# Side-chain replacements in a minibinder designed against RimM

The target was the PRC barrel domain of ribosome maturation factor RimM from Shewanella putrefaciens.

Target sequence: EDEFYWRDLIGCEVVNTTGYNMGIVDQIVETGSNDVLLVKANAKDSFGKVERMIPFVPEQFIKTVDVQGKQILVDWDPDF

Starting binder sequence: SESRAELRARVKRWLRRQLAYLMRILEENPDMPGSRAARIYESMEQILAILDELEAQEEEERRRRQ

All structures and binding effects described here were predicted by computation, and none was measured.

1. V11Y, in the binder's first helix, gave no predicted change in binding from the starting design. V11 had rested against target V29 and M53. Tyrosine is much bulkier, but it could not be placed reliably, so how it was accommodated remained unclear. Valine was retained.

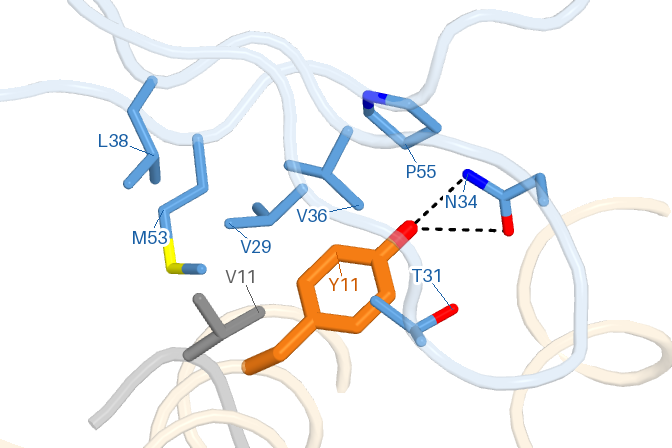
V11Y with target V29, V36, L38 and M53, showing the old side chain in gray, the new one in orange and target residues in blue. Dashes in these pictures mark polar contacts in a single prediction; a bond that most other predictions lack is treated as absent in the text.

2. The predicted effect of E53R, in the second helix, was a slight reduction in binding relative to the starting design. Binder E53 had lain against target T31. The replacement reversed its charge, but the modelled pose was too uncertain to explain the small loss. It was not kept.

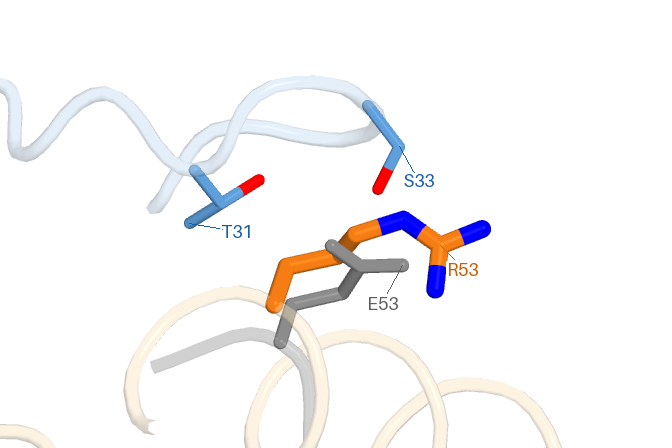
E53R beside target T31 and S33.

3. The candidate carrying I50T, in the second helix, was predicted to bind about as well as the starting design. I50 had made nonpolar contact with target V36 and P55. The smaller, more polar threonine had no dependable pose to compare, and isoleucine stayed.

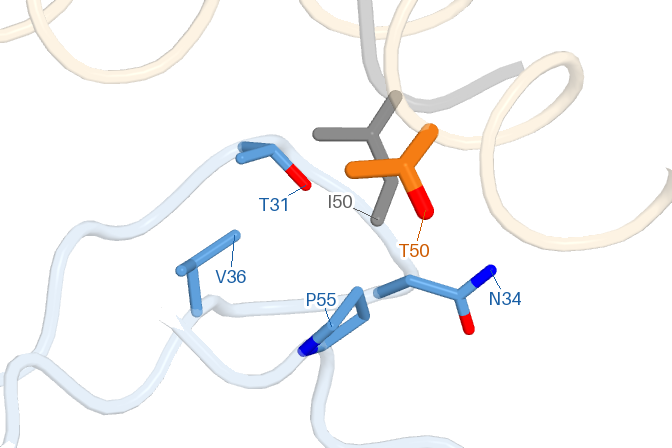
I50T with target T31, N34, V36 and P55.

4. R10H, W14V and L54T together gave a regression in predicted binding from the starting design. In the first helix, R10 had formed a salt bridge with target E51 and touched M53, while W14 had covered target R52 and M53. In the second, L54 had met target T31. None of the new residues could be positioned with confidence. Shortening these side chains plausibly removed useful contact, although no single replacement could be blamed. All were discarded.

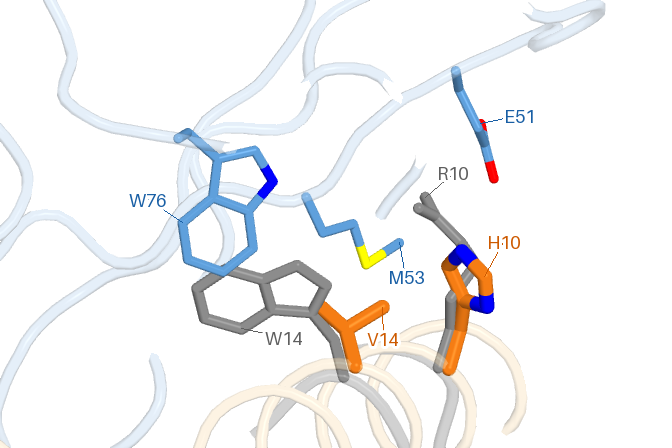
W14V and R10H near target E51, M53 and W76, with the old binder superimposed on the new pose.

5. The computed effect of W14Y, Y21R and E42S on binding, judged against the starting design, was an improvement. Binder Y14 preserved the contact with target R52 and M53 and added hydrogen bonds to the backbone of M53 and F80. Further along the first helix, R21 lay against target F80 as tyrosine had, and gained a salt bridge and a backbone hydrogen bond with target D79, despite the nearby positive charge of target K49. In the second helix, S42 hydrogen-bonded to target Q60, which glutamate had only grazed, while binder Q46 switched its hydrogen bond from target Q60 to N34. The added polar contacts probably contributed, and all three replacements were carried forward.

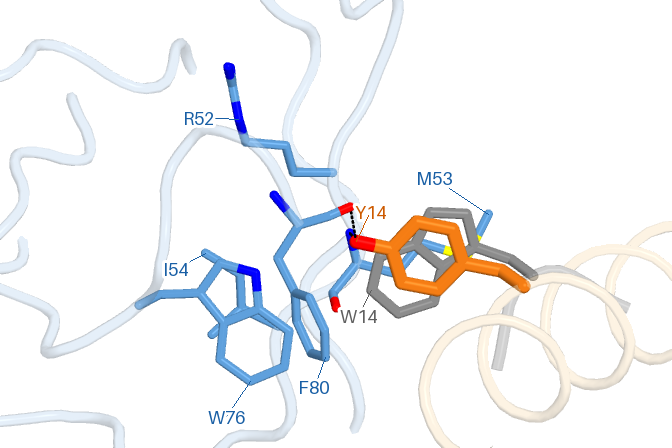
W14Y among target R52, M53, W76 and F80.

6. The candidate with V11A, M23K and Q46D was predicted to bind less well than the best design so far, though with some doubt. A11 touched target V29 as well as valine's partner M53, and binder position 23 stayed off the interface. In the second helix, D46 exchanged glutamine's contacts with target N34 and V57 for a hydrogen bond to Q60 and contact with F61. A carboxylate beside that nonpolar ring may have been costly, but its effect was not isolated. The set was dropped.

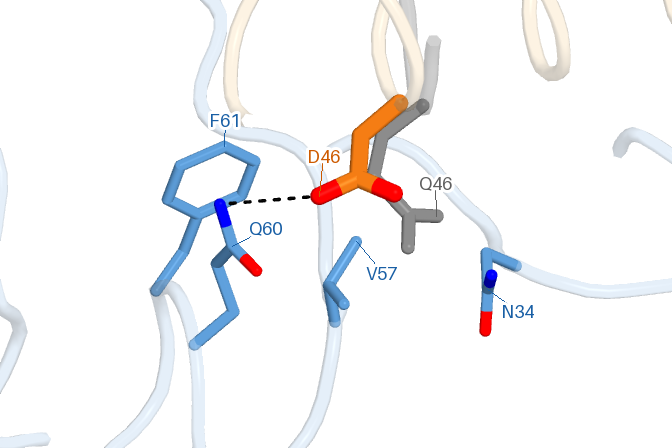
Q46D with target N34, V57, Q60 and F61.

7. S43M, in the second helix, gave an improvement in predicted binding on the best design so far. Serine had hydrogen-bonded to target Q60 and touched F61. Methionine gave up that bond but reached across target F61, W76 and F80, and binder R39 gained a salt bridge with target D75. A long, flexible, nonpolar side chain appeared to suit this aromatic cluster better than a small hydroxyl group. M43 was kept.

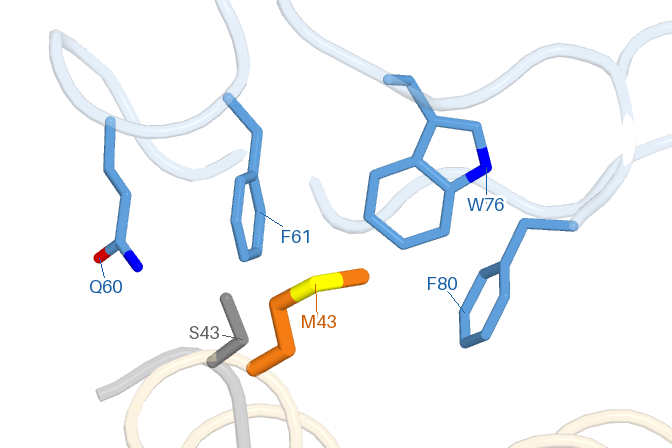
S43M with target Q60, F61, W76 and F80.

8. The expected effect of E2L, R10Y and R21N, judged against the best design so far, was a reduction in binding. Y10 hydrogen-bonded to target E51 and lay against E51 and M53, but could not reproduce arginine's salt bridge. The shorter N21 only skimmed target D79 and F80. In the binder's N-terminal loop, L2 lost a marginal contact with target Q27. Removing both arginines probably outweighed a new salt bridge between binder R36 and target D77, and the candidate was set aside.

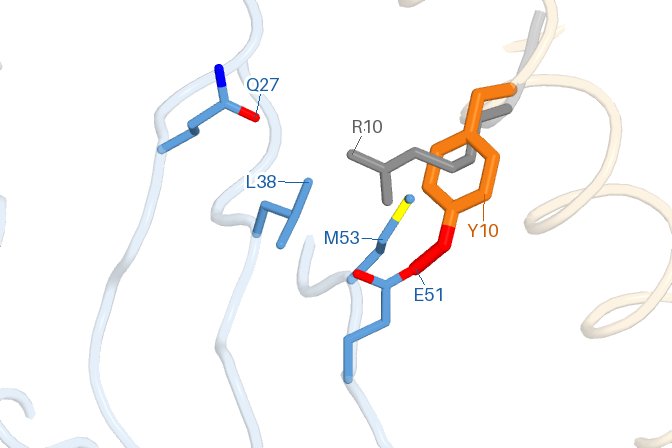
R10Y beside target Q27, L38, E51 and M53.

9. The combination of V11A, D31G and R65A was predicted to leave binding about level with the best design so far. A11 touched target V29 and M53, where valine had touched L38 and M53. Binder positions 31, in the connecting loop, and 65, near the C terminus, had no lasting target contact before or after. The valine thus seemed dispensable, but none of the replacements was adopted from this candidate.

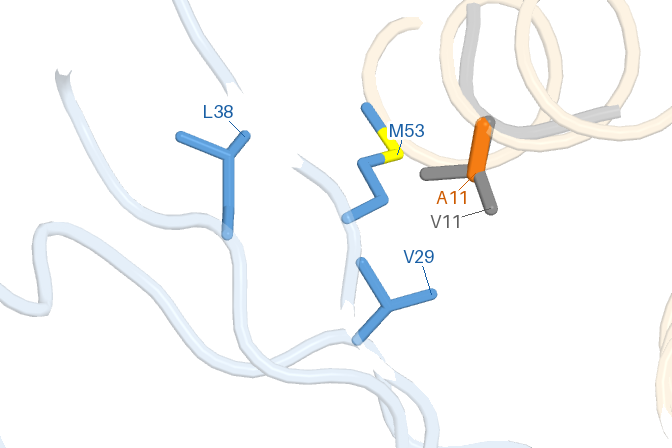
V11A with target V29, L38 and M53.

10. V11L, R39Y and S42T gave a regression in modelled binding from the best design so far. L11 spread over target V29, V36 and M53, while neighbouring binder Y14 lost its hydrogen bond to the M53 backbone. In the second helix, Y39 offered target D75 a hydrogen bond but no salt bridge, and T42 lost serine's bond to target Q60. The wider nonpolar contact apparently did not make up for these polar losses, and the set was rejected.

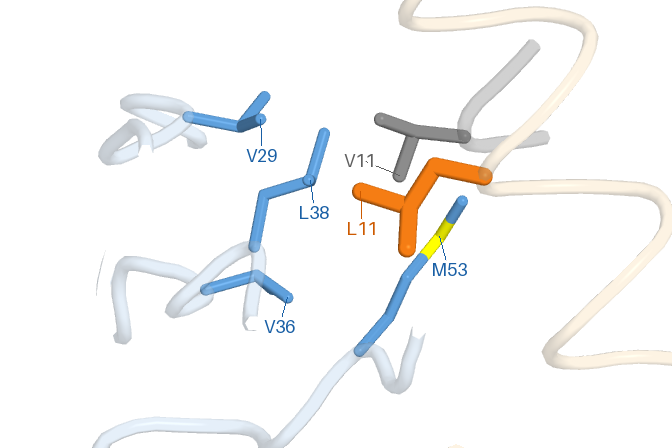
V11L among target V29, V36, L38 and M53.

11. The predicted effect of R4Q, V11A and A38R on binding was an improvement over the best design so far. Early in the first helix, R4 had made no stable contact, whereas Q4 lay against target E30 and hydrogen-bonded to the backbone of I28 and E30. Binder R8 also gained a bond to the E30 backbone. A11 only brushed target V29 and M53, and binder position 38 remained out of contact. Because V11A had brought no gain in earlier combinations, Q4 was a plausible contributor, perhaps helped by the room alanine left, but the effects were not separated. All three were carried forward.

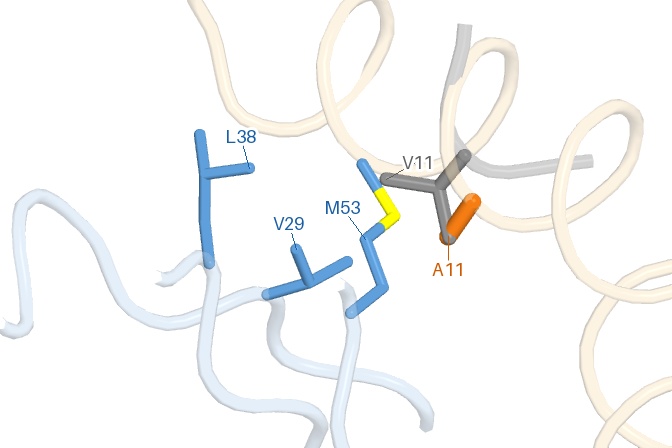
V11A beside target V29, L38 and M53.

12. R39Y alone was predicted to reduce binding relative to the best design so far. Arginine had formed a salt bridge with target D75, while tyrosine made only glancing contact with D75, W76, D77 and F80. A neutral ring seemed less suited to this acidic stretch, even though binder R36 picked up a salt bridge with target D77. R39 was retained.

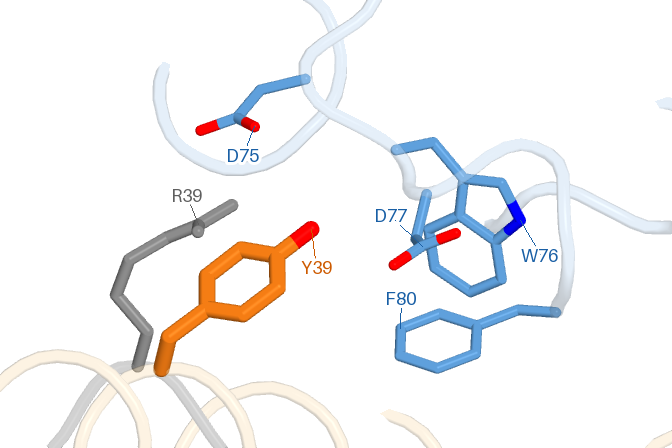
R39Y with target D75, W76, D77 and F80.

13. I50Y gave essentially no change in computed binding from the best design so far. Tyrosine kept isoleucine's contacts with target T31 and P55, extended to N34, V36 and V57, and hydrogen-bonded to the backbone of D35 and F56. Losses elsewhere, including the salt bridge from binder R39 to target D75, may have offset these gains. As threonine had also been neutral, the position appeared tolerant. Isoleucine stayed.

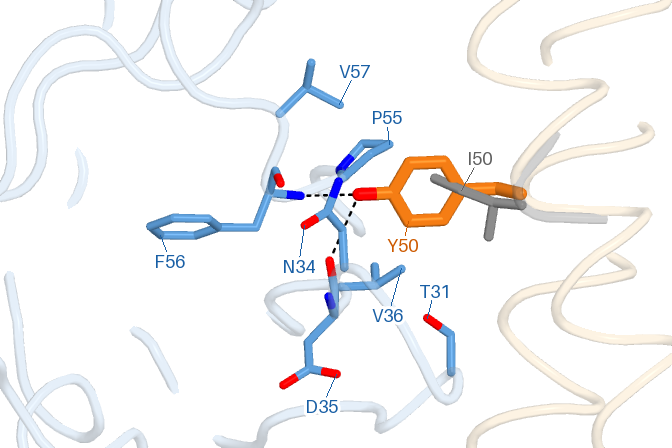
I50Y among target N34, D35, V36, P55, F56 and V57.

14. The modelled effect of Y14F, judged against the best design so far, was a reduction in binding. Phenylalanine still covered target M53 and also touched R52, but it lacked the hydroxyl that had bonded to the backbone of target F80. Since that group was the only chemical difference, the result suggested that this site rewarded a polar tip on the ring. Y14 was kept.

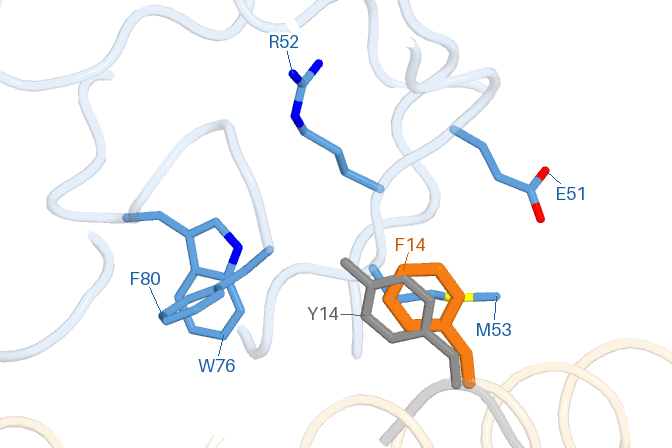
Y14F with target R52, M53, W76 and F80.

15. The candidate carrying E58I, late in the second helix, was predicted to bind slightly better than the best design so far. Neither side chain made persistent contact with the target, so the contacts did not explain the gain. I58 was carried forward.

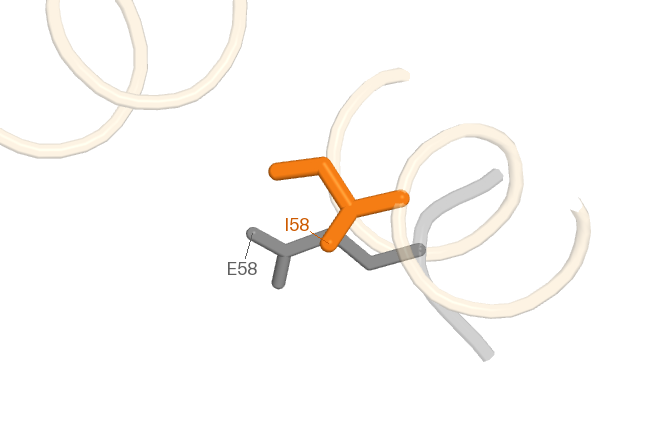
E58I, with no target residue near enough to be drawn.

16. R39H gave no appreciable change in predicted binding from the best design so far. In that design's model, R39 no longer engaged the target steadily, and histidine did not either. Binder Y14 and R21 gained some contact without evident benefit. The salt bridge to target D75 therefore seemed nonessential, and the earlier penalty may have owed something to tyrosine itself. Arginine remained.

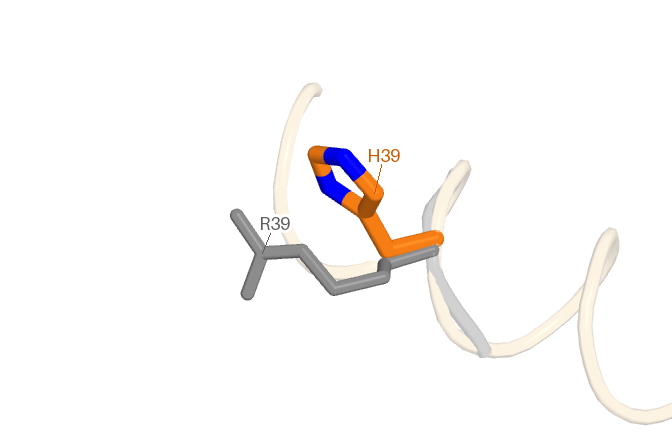
R39H, with no target residue within drawing distance.

17. The predicted effect of R8K, A11I and L54K was a large reduction in binding relative to the best design so far. K8 lost arginine's hydrogen bond to the backbone of target E30, and K54 lost leucine's contact with target T31. I11 reached beyond target V29 to V36 and M53, yet binder Q4 lost its hold on target I28 and E30 entirely. Together the replacements may have displaced the start of the first helix from the target, although their shares were unknown. None was kept.

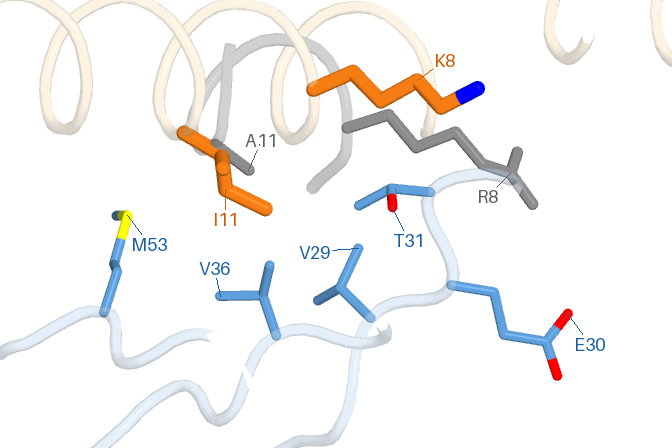
A11I and R8K with target V29, E30, T31, V36 and M53.

The best design overall was candidate 15, which carried R4Q, V11A, W14Y, Y21R, A38R, E42S, S43M and E58I. It was predicted to bind far better than the starting design, and its interface was modelled with confidence.

Final binder sequence: SESQAELRARAKRYLRRQLARLMRILEENPDMPGSRARRIYSMMEQILAILDELEAQIEEERRRRQ

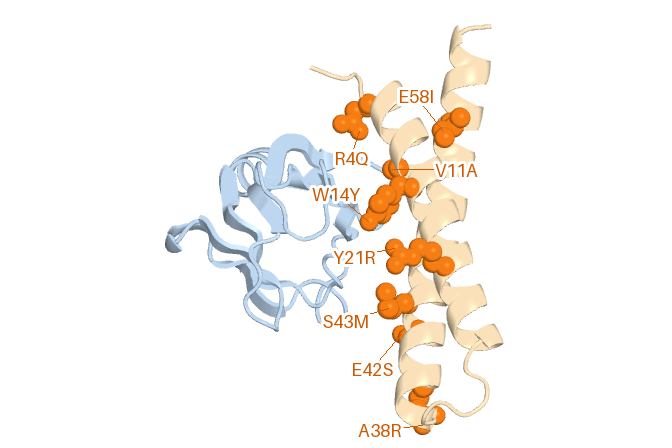
The final complex, with the target in pale blue, the binder in pale orange and side chains that differ from the start as orange spheres.

On the binder's first helix, the predictions favored hydrogen-bonding side chains, Q4 and R8, facing the target backbone at I28 and E30, with a small alanine at position 11 over target V29. Position 14 did best with tyrosine against target M53. Its hydroxyl appeared to matter, although its hydrogen bonds varied between models and were absent from the final one. The favored designs also had arginine at position 10, opposite target E51, and at position 21, beside target D79 and F80, though these were only ever changed in combination.

On the second helix, the clearest predicted preference was for nonpolar methionine at position 43 against target F61 and F80. It was accompanied by S42 bonding to target Q60, a neutral Q46 over target V57 and F61, and L54 on target T31. Binder position 50 tolerated both smaller and larger residues, and extra contacts there brought no benefit. The predictions disfavored phenylalanine at binder position 14, tyrosine at 39 and, slightly, arginine at 53. They also went against combinations that removed the arginine at 10 or those at both 10 and 21, and most strongly against the one that broke the contacts with target I28, E30 and T31.